The target is an NAD-dependent epimerase/dehydratase family protein from an ascomycete fungus, possibly a single domain: MIPPVIYGVSTREKRLSIQLPTMVRYSIKHGYPGVIGDGLAVWNQVHVKDLARGYLTLLHWLEHASCEHVAENPYFFCENGQELSWGQCAAEIGRVLHKAGKVADPTPKTIPPEHYNDLFGEYSGLVIGSNARNRANRLRKLGWEPQEKSTFASLTEDEIPMILQETGEFRGYAAPVASGKFEGKK

The starting design is a 64-residue minibinder: MKFKSREELLEALQDFALAMQESNNRFRAAKSREEQREIYLRQREKFADFFEEIADIREFLRRQ

Structure prediction before any mutation:
């Protein structure tokens, strides 16, 4: 299973994904929504709950598929038909945070490389600045369909409210994981 | 963890997918071999827990 941008909040552990929440945290820290380069790169989307149903659909198929069929094409893409540029994501993040009084300027700006350690370090361009335009045709033929709210609805209604309650300084994904995350409480 | 319903299985799959995504990105971003080893050991532990759940998933799917 090859997922694109995963978004949404997991039901049990209330986990957020890594890509759009990092852009939100960057915006709060630096006062503006940021993009890598010109922000024109486009990536597919999937809600974490839709992705979980995609995994279950694939597991059902694997219980009944022959080894020959699996070996012919073992790759499945999981996406909900949305294609969003990173600039579109940054603009929506800026809009929501500006209305919440958390950023003064909602206009997306290019992130200077010296700030990449607040994101994904040297891999920031691959994680939030690359193109992917895949389709979940095989998964849909198995009966999978996306059912969850859109990326921007999830950001506004579910994800940004949780991120605004976070404490401490956001230090990106190159820094060590905060010790509180290892206690199993969330 | 033993699954009693489709909903419990879907909830476990959500958390496993996000945990692996985070671990994979932290492994890629790590700046030392020592840090990569620590991340790998945590991933292996989570994967071992999921392997136990895979056995339950396969049994659940056979009953569907």

The binder's first helix lies across target Val48, Ala52, Tyr55 and Leu56 and along a charged loop running from target Ser10 to Ile18. Its second helix ends near target Leu59, His60 and Glu63. All structures and effects described here are computed, not measured. Every edit is to the binder, and each variant is compared with the template, the best design so far.

What happens when Leu10Phe, Asp15Lys and Ala29Trp are made together? Predicted affinity decreases. The binder shifts, and Phe10 misses the target's Leu56, which the leucine touched. Lys15 pairs with target Glu13 but gives up the aspartate's hydrogen bonds to target Ser10 and the Glu13 backbone. Trp29 reaches target Leu126 and Val127. No single edit can be blamed.

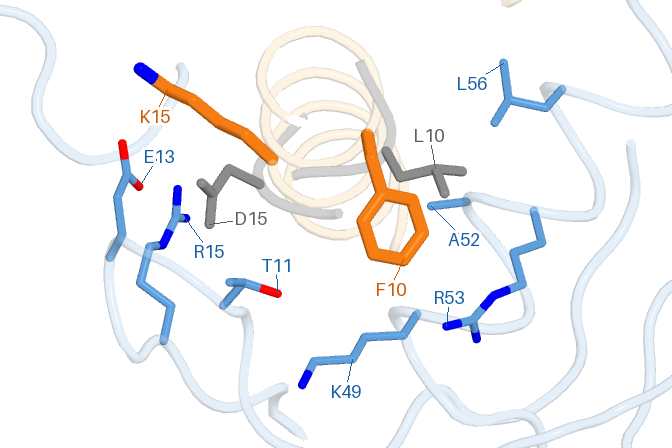
Asp15Lys and Leu10Phe near target Glu13, Arg15, Ala52 and Leu56, with old side chains gray, new ones orange and target residues blue. In every panel, a dashed line is a polar contact in that particular model; only those that persist from model to model count as bonds in the text.

How does the design respond to Arg6Ala, Arg28Ala and Leu61Ile? The set is predicted to be neutral. The alanines largely give up contacts with target Leu56 and Tyr123, so both arginines look dispensable. Ile61, still hydrophobic, keeps the leucine's place against target Leu56, Leu59 and His60.

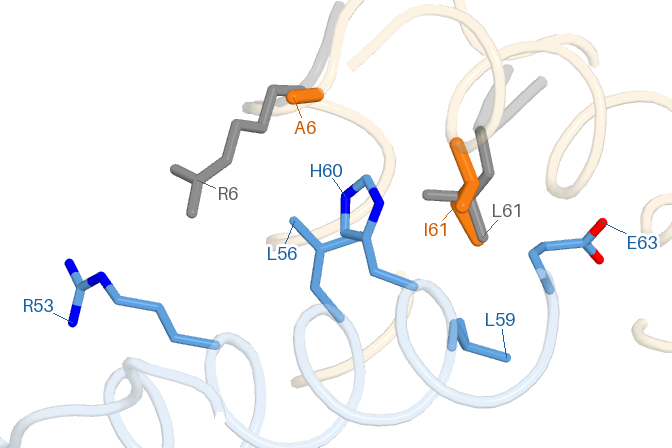
Leu61Ile and Arg6Ala beside target Leu56, Leu59 and His60.

What about Leu13Ile with Lys46Ile? The modelled interface improves, and this variant becomes the template. Ile13 rests on target Ala52 and Tyr55, as leucine did. Ile46 makes no lasting contact, but it removes a positive charge near target Arg15, which may relieve repulsion. Binder Glu53 also gains a salt bridge to target Arg12. Either edit could be responsible.

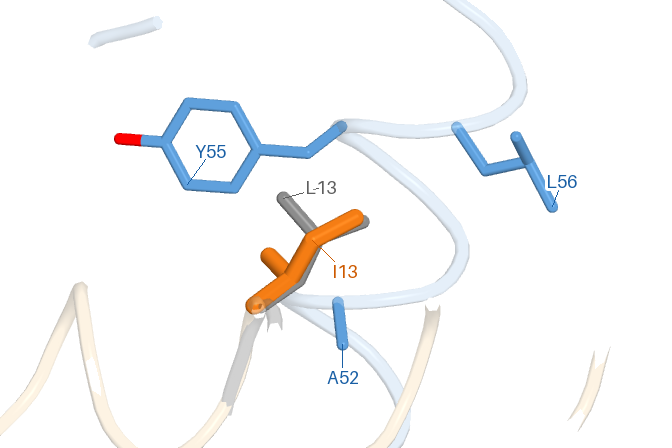
Leu13Ile beside target Ala52, Tyr55 and Leu56.

How does Asp15Lys fare alongside Arg58Asn? The pair is predicted to destabilize the complex. In this template, Asp15 makes hydrogen bonds to the target loop and salt bridges to target Arg12 and Arg15. Lysine loses these, probably because a positive charge suits the arginines poorly. Asn58 also drops the salt bridge to target Glu63.

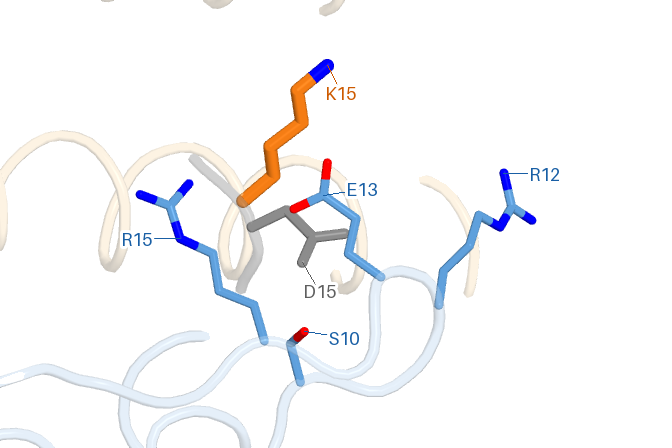
Asp15Lys among target Ser10, Arg12, Glu13 and Arg15.

What follows from Ala17Arg and Arg58Gln? Predicted affinity falls sharply, and the binder can no longer be placed with confidence. Ala17 only grazed target Leu51, and a long, charged arginine may not fit that hydrophobic spot. Gln58 lacks the charge to pair with target Glu63. Without a reliable structure, both explanations are tentative.

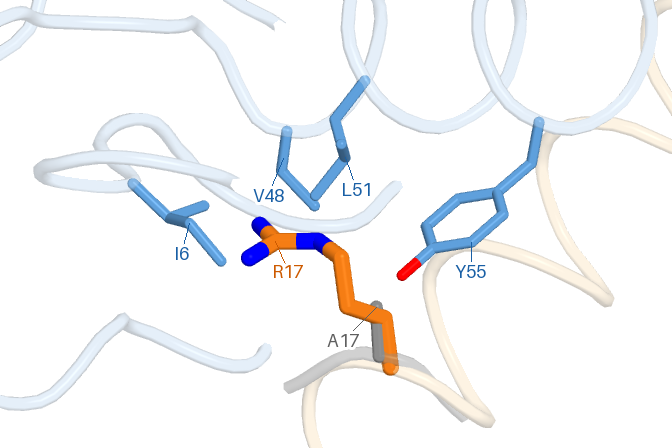
Ala17Arg near target Val48, Leu51 and Tyr55, with the variant laid onto the earlier design's pose.

Next, what do Ile13Thr, Arg58Lys and Leu61Pro do? They are predicted to be deleterious. Thr13 still meets target Ala52 and Tyr55, though with less hydrophobic surface. The binder shifts, Lys58 fails to hold target Glu63, and Pro61 leaves target Leu59 and His60. Proline lacks a backbone NH and may disturb the end of the helix.

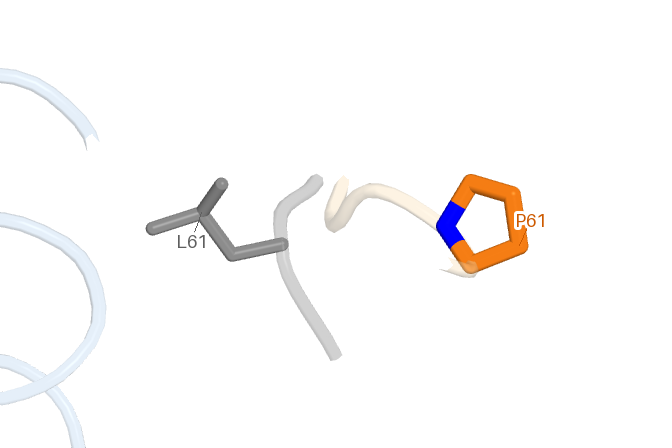
Leu61Pro with the old binder laid onto the new pose, and no target residue close enough to be drawn.

What is the effect of Leu18Met with Arg58Ser? Predicted affinity is about unchanged. Flexible, hydrophobic Met18 keeps the leucine's contacts, including target Arg15 and Val48, and adds target Ile6. Ser58 gives up the salt bridge to target Glu63. Unless the effects cancel, that bridge matters little, which points toward the other edits in the earlier variants that changed Arg58.

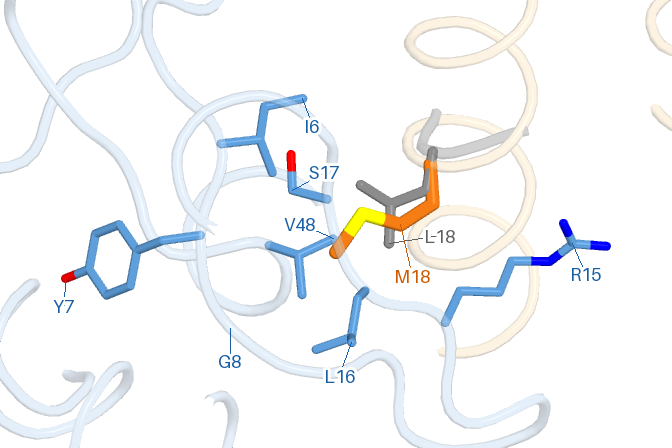
Leu18Met among target Ile6, Arg15, Ser17 and Val48.

What if Gln21Asp is combined with Glu53Asp? The pair is expected to enhance affinity and is carried forward in the template. Asp21 trades a hydrogen bond to target Ser17 and contact with Ile18 for contact with target Ile6, while Asp53 loses the salt bridge to target Arg12. Those changes do not explain the gain. New contacts from binder Ala17 to target Leu51 and binder Asn25 to target Val127 may reflect closer seating.

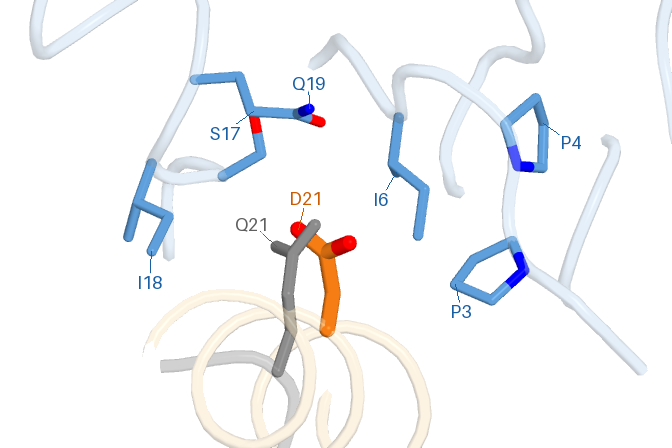
Gln21Asp near target Ile6, Ser17 and Ile18.

Where do Gln14Glu, Asn25Ile and Arg42Glu lead? The modelled interface holds steady, and the template stays. Glu14 preserves the glutamine's hydrogen bonds to target Thr11 and its backbone. Ile25 adds target Phe120 to the asparagine's contacts with target Ile18, Gln19 and Val127, without evident reward. Glu42 merely brushes target Lys181.

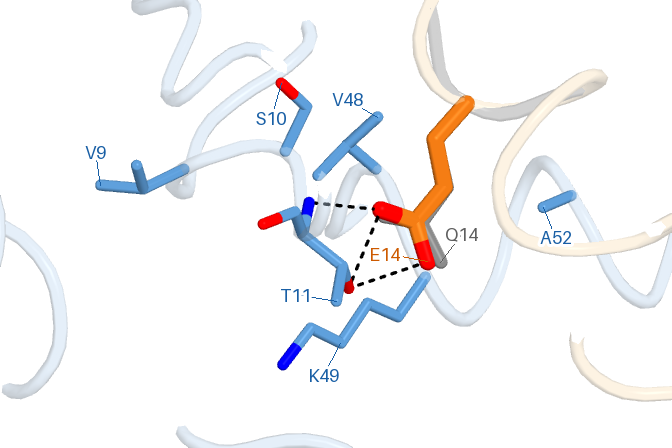
Gln14Glu beside target Ser10, Thr11, Val48 and Lys49.

And Gln14Glu in company with Ala12Val and Glu35Val? This set is predicted to be beneficial and becomes the template. Glu14 again holds target Thr11. Val12, like the alanine, hardly meets target Arg12, and Val35 loses a faint contact around target Pro176. Binder Arg28 gains target Leu126. The contacts offer no clear explanation, and since Gln14Glu also appeared in a neutral variant, it cannot simply take the credit.

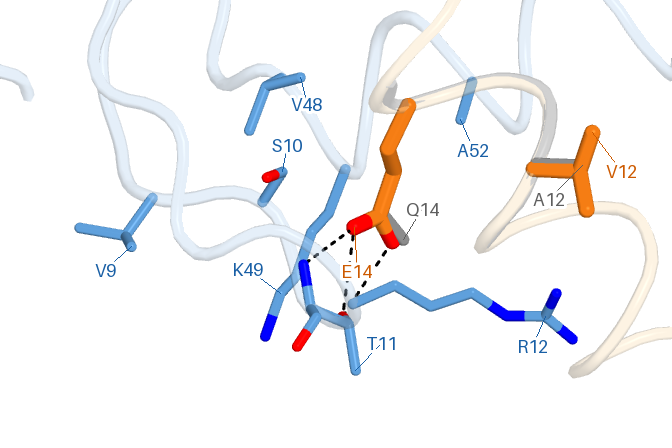
Gln14Glu and Ala12Val near target Ser10, Thr11, Arg12 and Val48.

What comes of Asp15Ser, Leu18Glu and Glu52Asn? The modelled interface deteriorates. Ser15 loses the aspartate's hydrogen bonds to the target loop. Glu18 takes over bonding to target Ser10 but gives up the leucine's contacts with target Ile6, Arg15 and Ser17. Asn52 drops a salt bridge to target Lys186. Each loss could contribute, though every variant that replaces Asp15 has fared worse.

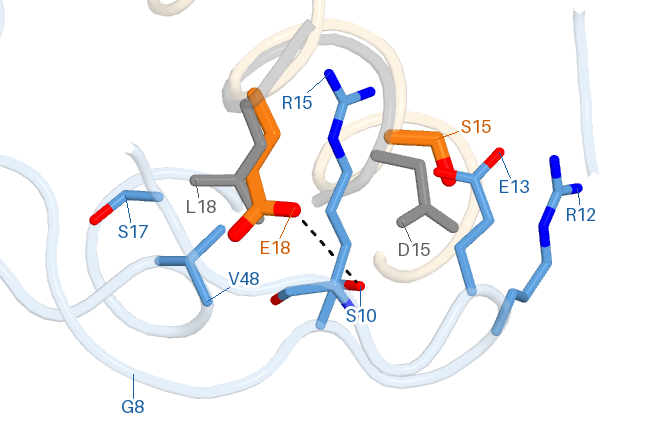
Leu18Glu and Asp15Ser near target Ser10, Glu13, Arg15 and Val48.

How do Glu11Ala, Val12Ala and Leu61Ser turn out? They are expected to reduce affinity. Ala11 still touches target Thr11 but cannot form the glutamate's salt bridge to target Arg12, and position 12 remains marginal. Small, polar Ser61 leaves target Leu59, His60 and Glu63. As with proline, the result suggests that this patch prefers a sizeable hydrophobic partner.

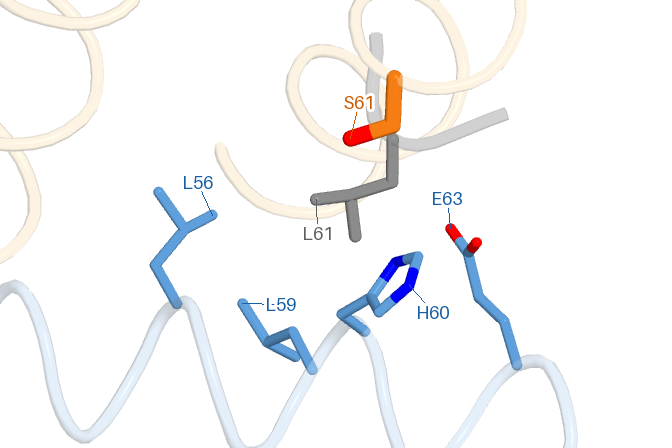
Leu61Ser near target Leu56, Leu59, His60 and Glu63.

What do Arg42His and Arg62Lys bring? The pair is predicted to be neutral. His42 settles against target Phe182, where arginine only skimmed nearby residues, and Lys62 loses a slight touch on target Glu63. Both positions seem peripheral.

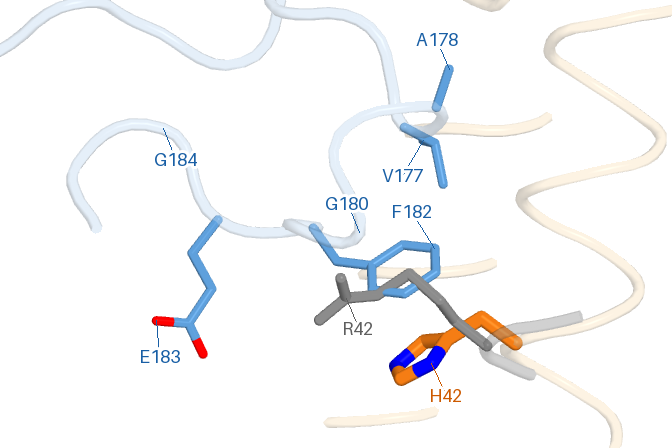
Arg42His near target Val177, Phe182 and Glu183.

What happens with Arg42Glu and Asp49Glu? Predicted affinity stays much the same. Glu42 hydrogen-bonds to the backbone of target Ala178, and the longer Glu49 reaches target Phe182. This stretch near the target's C-terminus may be too mobile for such contacts to pay.

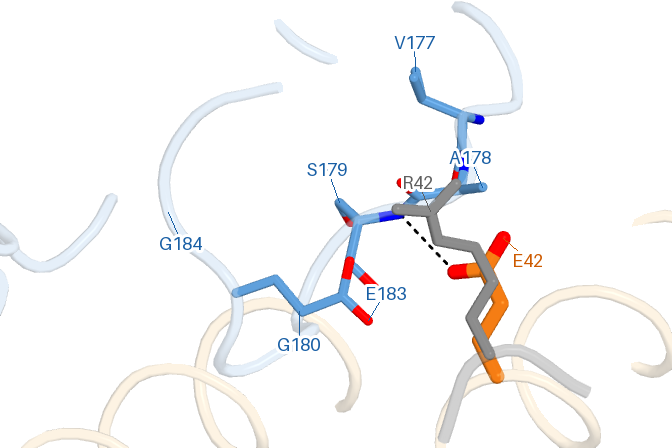
Arg42Glu near target Val177, Ala178 and Gly180.

What of Arg6Tyr with Leu9Val? The modelled interface is neither better nor worse overall. Tyr6 lies on target Leu56 as arginine did, while the shorter Val9 scarcely reaches it. This edge of the site appears tolerant.

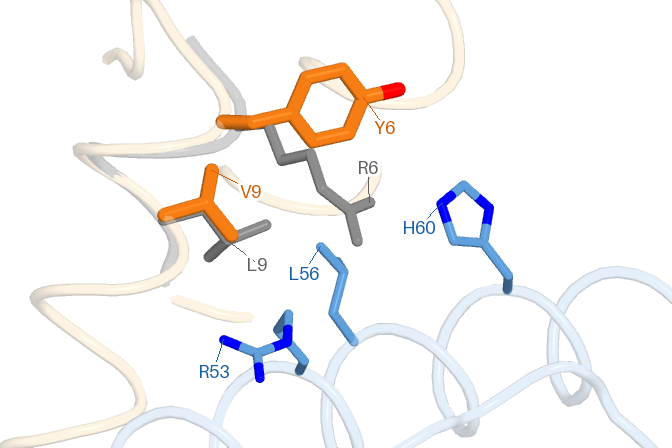
Arg6Tyr and Leu9Val near target Arg53, Leu56 and His60.

How does the complex take Phe16Met, Ala17Glu and Leu61Lys? They are predicted to destabilize it greatly. Met16 loses the phenylalanine's contact with target Tyr55. Glu17 hydrogen-bonds to the backbone of target Ala52, but it puts a charge against target Leu51 and Tyr55, where shedding water is probably costly. Lys61 leaves target Leu59 and His60 to pair with target Glu63. The blame cannot be divided, but both large drops involve a long, charged residue at position 17.

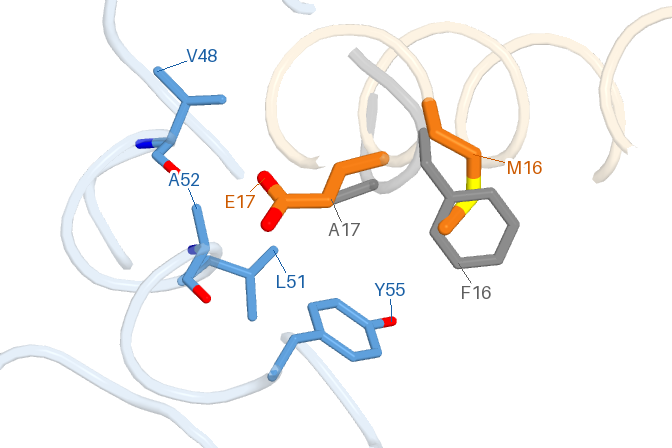
Ala17Glu and Phe16Met beside target Leu51, Ala52 and Tyr55.

The best design carries Ala12Val, Leu13Ile, Gln14Glu, Gln21Asp, Glu35Val, Lys46Ile and Glu53Asp. Its interface is confidently modelled, and its predicted affinity is far above that of the starting design: MKFKSREELLEVIEDFALAMDESNNRFRAAKSREVQREIYLRQREIFADFFEDIADIREFLRRQ

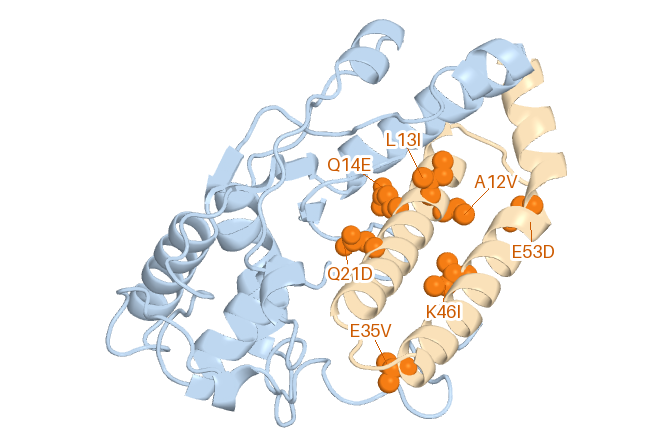
The final complex, with the target pale blue, the binder pale orange and side chains that differ from the start as orange spheres.

For this target, the predictions favor a hydrophobic face laid against its Leu51, Ala52, Tyr55 and Leu56, supplied by binder Leu10, Ile13, Phe16 and a small Ala17. They favor leucine or methionine at binder position 18, beside target Val48, and leucine or isoleucine at position 61, against target Leu59 and His60. Along the target's charged loop, they favor glutamate or glutamine at binder position 14 to hydrogen-bond with target Thr11, aspartate at 15 to hold target Ser10, and perhaps glutamate at 11 to pair with target Arg12. Binder positions 6, 28, 42 and probably 58 leave room for change.

The predictions disfavor long, charged side chains at binder position 17, lysine or serine at 15, and proline or polar residues at 61. An uncharged residue at 46, near target Arg15, may also be preferable to lysine. Because every variant combines edits, these preferences are inferences from patterns across variants.